# Designing a minibinder against a Streptococcus suis DUF4325 protein

An exposed protein strand poses a chemical problem: its backbone hydrogen-bonding groups need partners to replace water, while the side chains around it mix greasy and charged surfaces. The target here, a DUF4325 domain-containing protein from Streptococcus suis, offered such a strand to a 92-residue minibinder. Nothing was measured in a laboratory; the structures were predicted and every effect was judged by computation.

Target sequence: MITIRLNFKKSLIAISGREFGKDVYRNQIRNYLVGNEPVSLEFPDNIEAVASSFPQGLFSEELEKIGYEGVRKKYSVHSNVDGFVENFWESFE

Starting binder: SNYYGIYIFKLDENGEEGELPWEALTSTLDLQDIKEILEPFLKKRLPSKEAEELVKKVQKIIKEALKENPDIKNENFYFSFGGKNFLLKIRR

Backbone model:
Amino acid sequence: MITIRLNFKKSLIAISGREFGKDVYRNQIRNYLVGNEPVSLEFPDNIEAVASSFPQGLFSEELEKIGYEGVRKKYSVHSNVDGFVENFWESFE
Amino acid sequence: SNYYGIYIFKLDENGEEGELPWEALTSTLDLQDIKEILEPFLKKRLPSKEAEELVKKVQKIIKEALKENPDIKNENFYFSFGGKNFLLKIRR
């Protein structure tokens, strides 16, 4: 299990956009991946909302490699914000 | 940076930036994205119908701003809603 603590400006409440998602993957996730090891993504408490475009960008490279079901099996998301995790996966269809 | 910062402030009685600003970072000014990230925040603070109407007001401001200048970089939009005054900032 690889745990990645995602880092965002502390004043941010919300994030969106496919290109922003792609950049977060490239800058904060890709270099820590180890083969097919499961990955836990931890979002900081200040991020309360994510638009669906952001996970689509975040997982765009992984979707090409292992598909939607593969991403859902490989990645888990953690947040202390109530309802965040459910909303995150609903925005990622 | 190629990202947009979007800030919404409720103005205080002196017309100054008040408490609890909403701040978002996005790579696009897509109106559906804005709804998805703003509406949950507002529904925690306002009745649902009022929150939905405020989201539509913000979307309309951004839509009209993009028609006037598709290359938005530094804009301030003062507006009234529900007897209160707000400031929407867009920065790139």

In the starting model, the binder's second strand paired with target residues Ile13, Ala14 and Ser16, and its first helix lay across Ala49 to Ser53. Each candidate was built on and compared with the reference, the best design up to that point. All changes were to the binder.

## The paired strand and neighbouring helix

The first candidate carried Thr26Ser, in the strand. The threonine had rested against target Ser16, hydrogen-bonding to its side chain and backbone. Predicted binding was stronger, and this became the reference. Serine stayed against Ser16 and kept the backbone bond. With no contact added, the cause was uncertain, though losing a methyl group may have eased the fit.

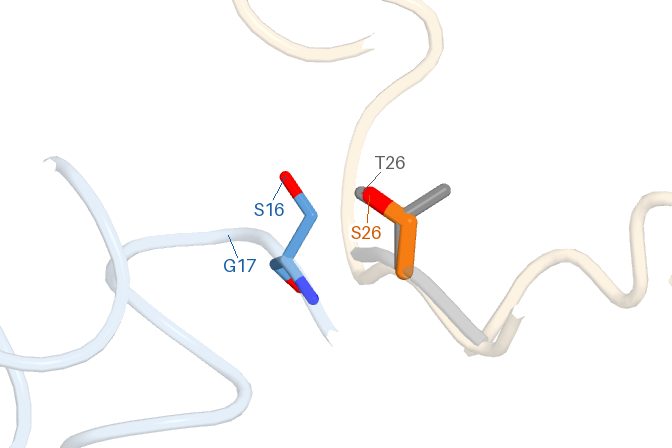
Thr26Ser beside target Ser16 and Gly17, with the old side chain gray, the new one orange and target residues blue. Each close-up shows one of several predicted models, with close polar atoms joined by dashes; some don't hold up in repeat predictions, and the text doesn't count them.

Pro21Val and Asp33Tyr came next. Pro21, in the strand, had only grazed target Ile13, while Asp33, in the helix, had met Ala51 and hydrogen-bonded to Ser16 and Ser53. The pair gave a predicted gain, and both joined Ser26 in the reference. Val21 still only grazed Ile13, and Tyr33 lay against Ala51 and Ser53. Valine may have suited a strand better than proline, or removing a charge from the interface may have helped; neither change was tested alone.

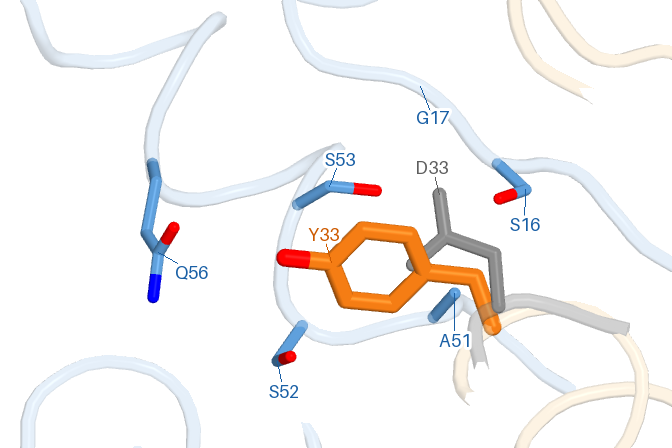
Asp33Tyr near target Ser16, Ala51, Ser52 and Ser53.

Glu23Arg was combined with Phe41Leu. Glu23 had formed a salt bridge with target Lys9, a hydrogen bond to Ser11 and backbone pairs with Ile13 and Ala14; Phe41, in the helix, had covered Ile13. This candidate was a much poorer predicted binder. It adopted another pose, in which neither new residue held a lasting contact. Repulsion between arginine and Lys9 was plausible, but the smaller side chain at 41 could have contributed.

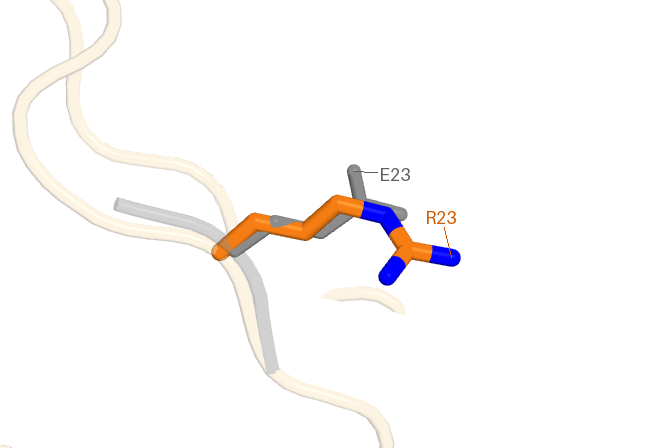
Glu23Arg, with the reference binder overlaid on the candidate's pose.

Another candidate joined Tyr3Trp to Glu23Leu. Tyr3, in a loop, had leaned on target Phe20 and hydrogen-bonded to Asp23, while Glu23 had engaged Lys9 and Ser11. It underperformed in silico. Trp3 touched Glu19, Phe20 and Asp23 without that hydrogen bond. Leu23 kept the backbone pairing and touched Ser11 and Leu12, but lost the salt bridge and side-chain hydrogen bond. These missing polar interactions probably explained the loss.

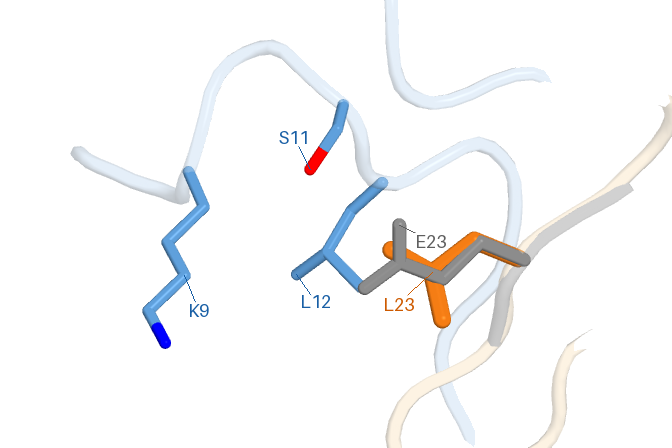
Glu23Leu beside target Lys9, Ser11 and Leu12.

## The strand's end and the helix face

Ser27Val was paired with Tyr33Val. Ser27, just past the strand, had made a backbone pair with target Ser16 and hydrogen-bonded to the backbone of Glu19 and Phe20; Tyr33 had covered Ala51 and Ser53. Predicted binding was greatly reduced. Val27 kept the Ser16 pairing but otherwise met only Gly17, Val33 made glancing contacts, and binder Tyr3, Trp22 and Ser26 each lost a contact. Serine's hydroxyl had probably capped the start of the target helix, which valine cannot do, although the second change confounded this reading.

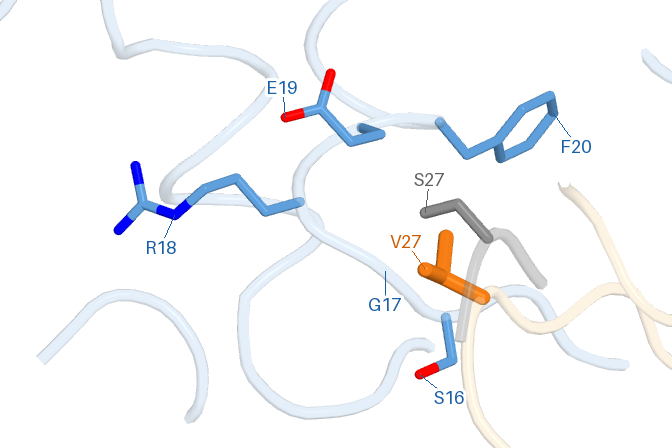
Ser27Val among target residues Ser16 to Phe20.

Leu25Ile arrived with Tyr33Leu. Leu25 had sat against target Leu12 and Phe20, its backbone paired with Ala14 and Ser16, and Tyr33 had met Ala51 and Ser53. A large predicted loss followed. Ile25 kept the same partners, Leu33 touched Ser52 instead, and Tyr3, Trp22 and Ser26 again lost contacts. Either branched side chain might have nudged the binder out of alignment.

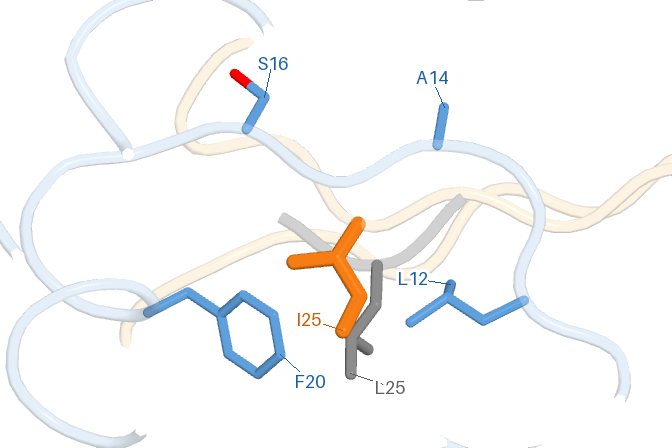
Leu25Ile with target Leu12, Ala14, Ser16 and Phe20.

The next changes were Ser27Glu and Glu36Thr. Ser27 had bonded to the start of the target helix, and Glu36 had touched target Ala51 and hydrogen-bonded to Ser52 through both its side chain and backbone. Predicted binding was far weaker. The complex could not be modelled reliably, so new contacts could not be read. Glutamate may have been too large at 27, or threonine too short to reach Ser52.

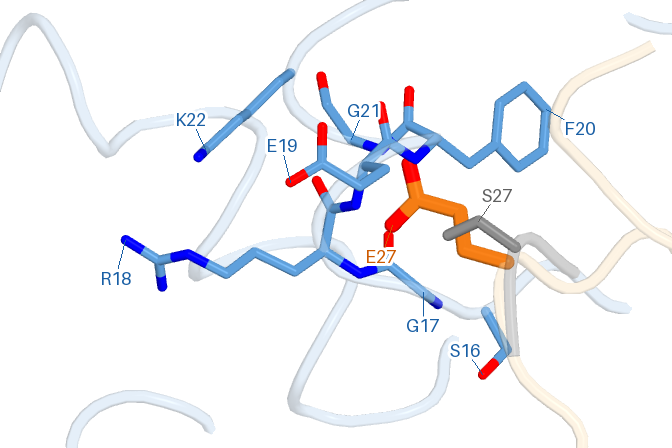
Ser27Glu, overlaid on the reference pose, near target Ser16 to Lys22.

Ser27Thr alone added a methyl group to the residue that had bonded to the backbone of target Glu19 and Phe20. The candidate was a poorer predicted binder. Threonine still touched both residues and paired with Ser16, but the two capping bonds disappeared, as did binder Tyr3's contact with Asp23. A hydroxyl was apparently not enough: the methyl probably kept it from the required orientation.

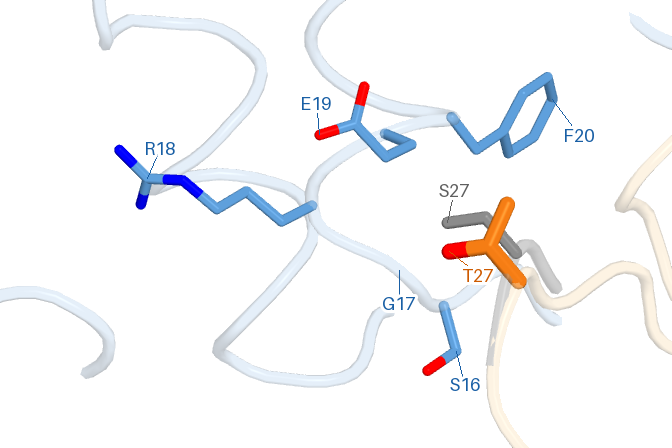
Ser27Thr beside target Ser16, Gly17, Glu19 and Phe20.

## Around the rim

Phe41Ser and Arg45Leu altered the far end of the binder helix, where Phe41 had covered target Ile13 and Arg45 had formed a salt bridge with Glu48. Predicted binding was essentially unchanged, and the reference stayed. Ser41 only brushed Ile13 and Glu48, and Leu45 made no persistent contact. Binder Lys44 took over the bridge to Glu48, perhaps compensating. This tolerance at 41 pointed toward Arg23 as the likelier cause of the earlier altered pose.

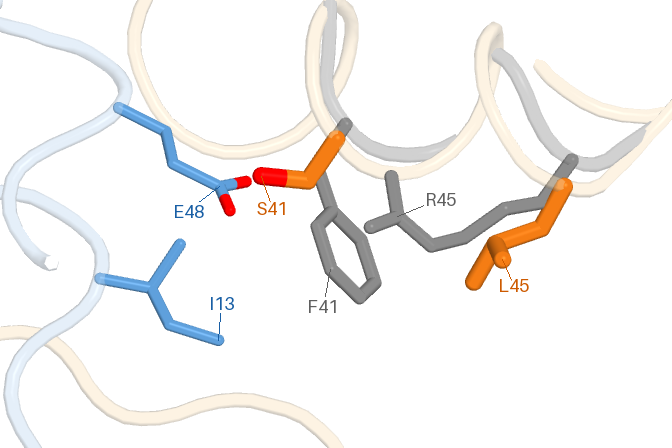
Phe41Ser and Arg45Leu with target Ile13 and Glu48.

Tyr3Met replaced the ring that had contacted target Phe20 and hydrogen-bonded to Asp23. It performed about as well as the reference in silico and was not retained. Methionine touched only Phe20. The Asp23 bond therefore seemed dispensable, making Glu23Leu the stronger suspect in the candidate that had also carried Trp3.

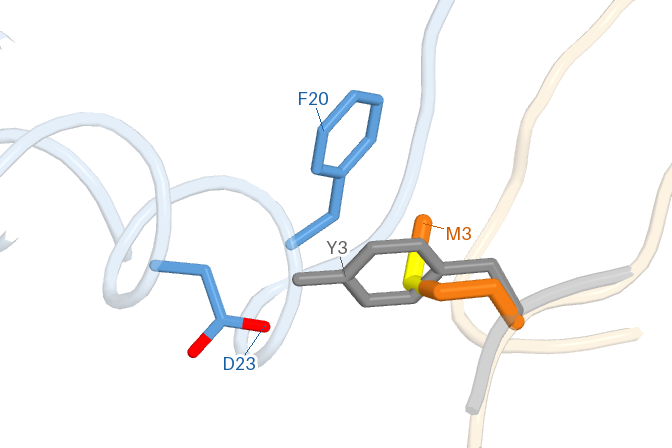
Tyr3Met beside target Phe20 and Asp23.

Tyr33Ser removed the ring lying over target Ala51 and Ser53. There was no clear predicted gain or loss, so tyrosine stayed. Serine made only faint contacts with Ser16, Ala51 and Ser53. The ring was apparently unnecessary, which suggested that the earlier gain had come from removing aspartate or introducing Val21.

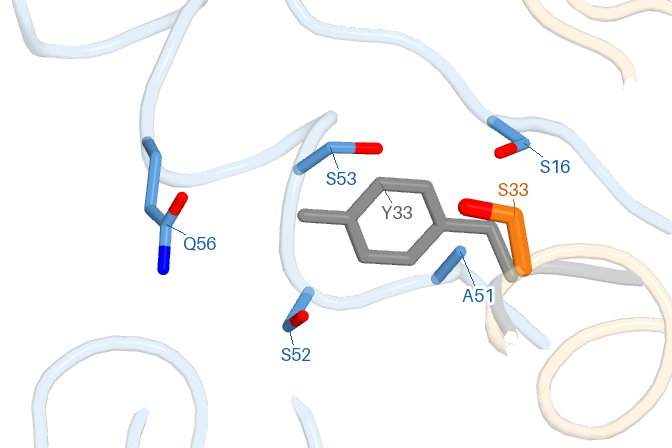
Tyr33Ser near target Ser16, Ala51 and Ser53.

Arg45Asp reversed the charge that had paired with target Glu48. Predicted binding stayed level, and the change was set aside. Asp45 did not engage the target, and binder Lys44 again bridged to Glu48, probably standing in for the arginine.

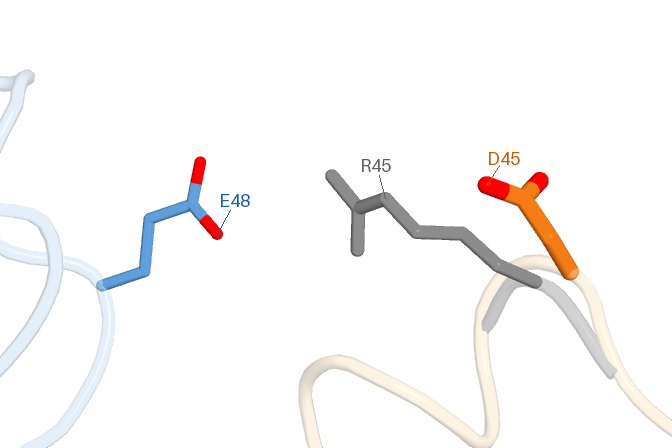
Arg45Asp with target Glu48.

## The centre of the site and its flanks

Ser27Val returned, now with Ile37Ser. Ser27 had capped the target helix, and Ile37, in the binder helix, had nestled among target Ala14, Ser16, Val50 and Ala51. The candidate underperformed badly in silico. Val27 touched only Gly17, losing even the Ser16 backbone pairing, and Ser37 scarcely reached Ala14 and Ala49. The missing cap and a hollowed hydrophobic contact could both have contributed.

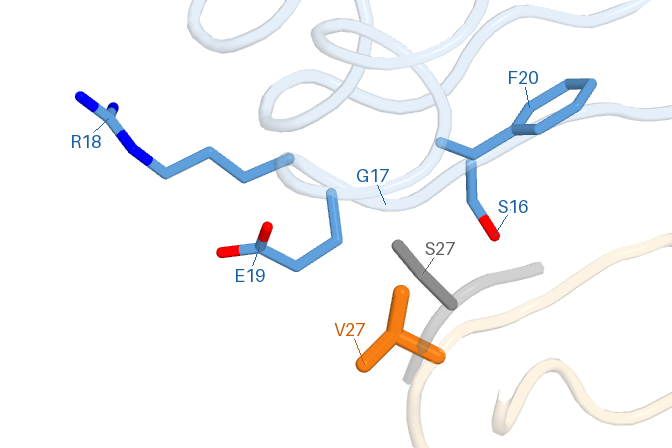
Ser27Val near target Ser16, Gly17, Glu19 and Phe20.

Glu23Arg was tried with Thr28Tyr. Glu23 had bridged to target Lys9, while Thr28, in a loop, had only skimmed Ser16 and Gly17. The result was a steep predicted loss. The binder was again placed differently, with neither new residue maintaining contact. Arg23 was common to both repositioned candidates, supporting a charge conflict near Lys9 without isolating it.

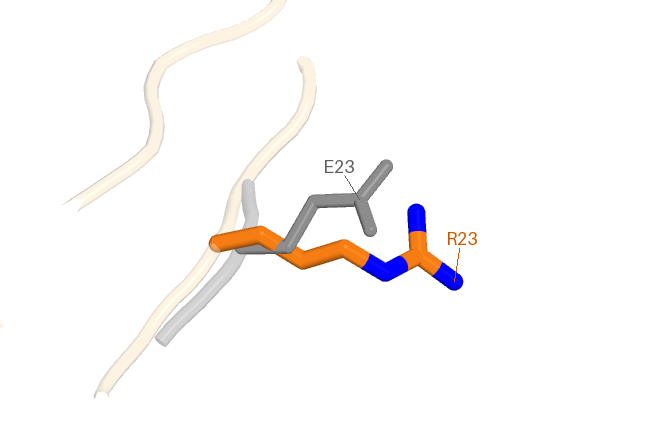
Glu23Arg in an overlay of the reference binder on the candidate's pose.

Trp22Phe was combined with Lys44Trp. Trp22, in the strand, had lain over target Ile13 and Ala14, and Lys44 had just reached Val81. Predicted binding was much weaker. Neither replacement held on to the target, binder Ser27 lost contact with Glu19 and Phe20, and Ile37 lost Val50. The smaller ring may have covered the target strand poorly, although the added bulk at 44 could also have been responsible.

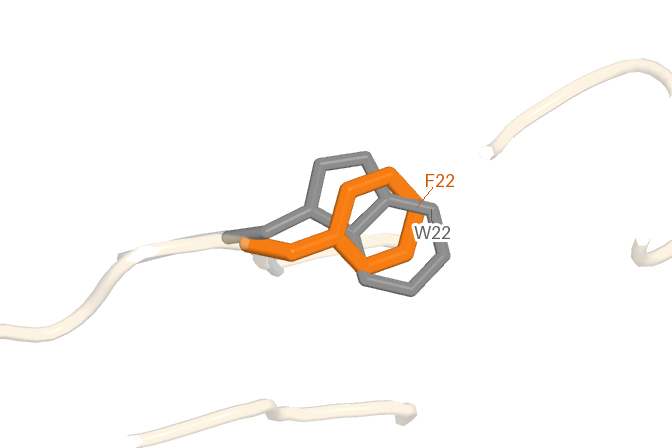
Trp22Phe, with the reference binder superimposed on the candidate's pose.

Ile37Met exchanged the side chain seated among target Ala14, Ser16, Val50 and Ala51. Predicted binding was about the same, and isoleucine was kept. Methionine reached Ile15 instead of Val50 and retained the other partners, suggesting that this patch accepted more than one hydrophobic shape.

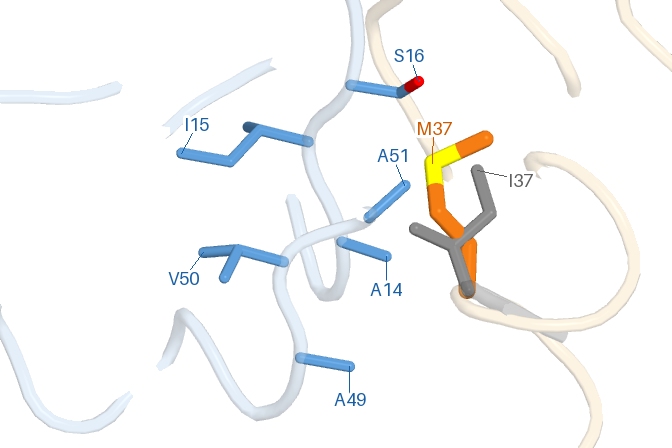
Ile37Met among target Ala14, Ile15, Ser16, Val50 and Ala51.

## The resulting interface

The best design carried Pro21Val, Thr26Ser and Asp33Tyr. It was a far better predicted binder than the start, with a confidently modelled interface.

Final binder: SNYYGIYIFKLDENGEEGELVWEALSSTLDLQYIKEILEPFLKKRLPSKEAEELVKKVQKIIKEALKENPDIKNENFYFSFGGKNFLLKIRR

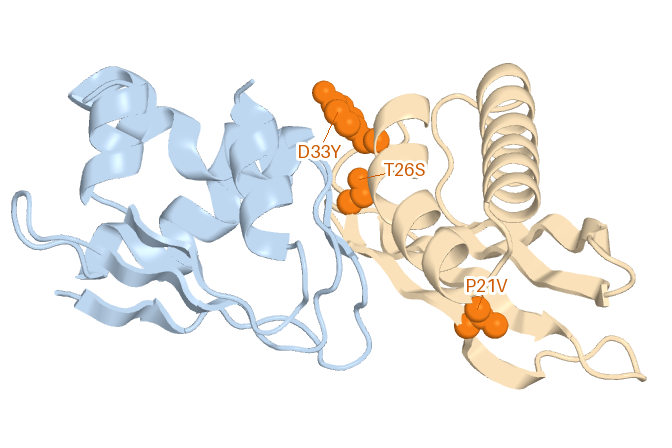
The final complex, with the target pale blue, the binder pale orange and the changed side chains as orange spheres.

The predictions favored a binder strand paired with target Ile13, Ala14 and Ser16, with polar anchors at both ends. Glutamate at binder position 23 met target Lys9 and Ser11, while serine at 27 capped the helix at Glu19 and Phe20. Every candidate altering either anchor lost predicted binding, though only Ser27Thr was tested alone. Serine was also preferred to threonine at 26.

On the binder helix, the predictions accepted isoleucine or methionine at 37, and tyrosine or serine at 33 alongside Val21. Trp22 over target Ile13, Leu25 against Leu12 and Phe20, and Glu36 at Ser52 appeared worth keeping, on the evidence of paired changes only. Positions 3, 41 and 45 were more forgiving. The predictions argued chiefly against a positive charge at 23 and anything larger than serine at 27, and less certainly against valine or leucine at 33 and a small polar residue at 37.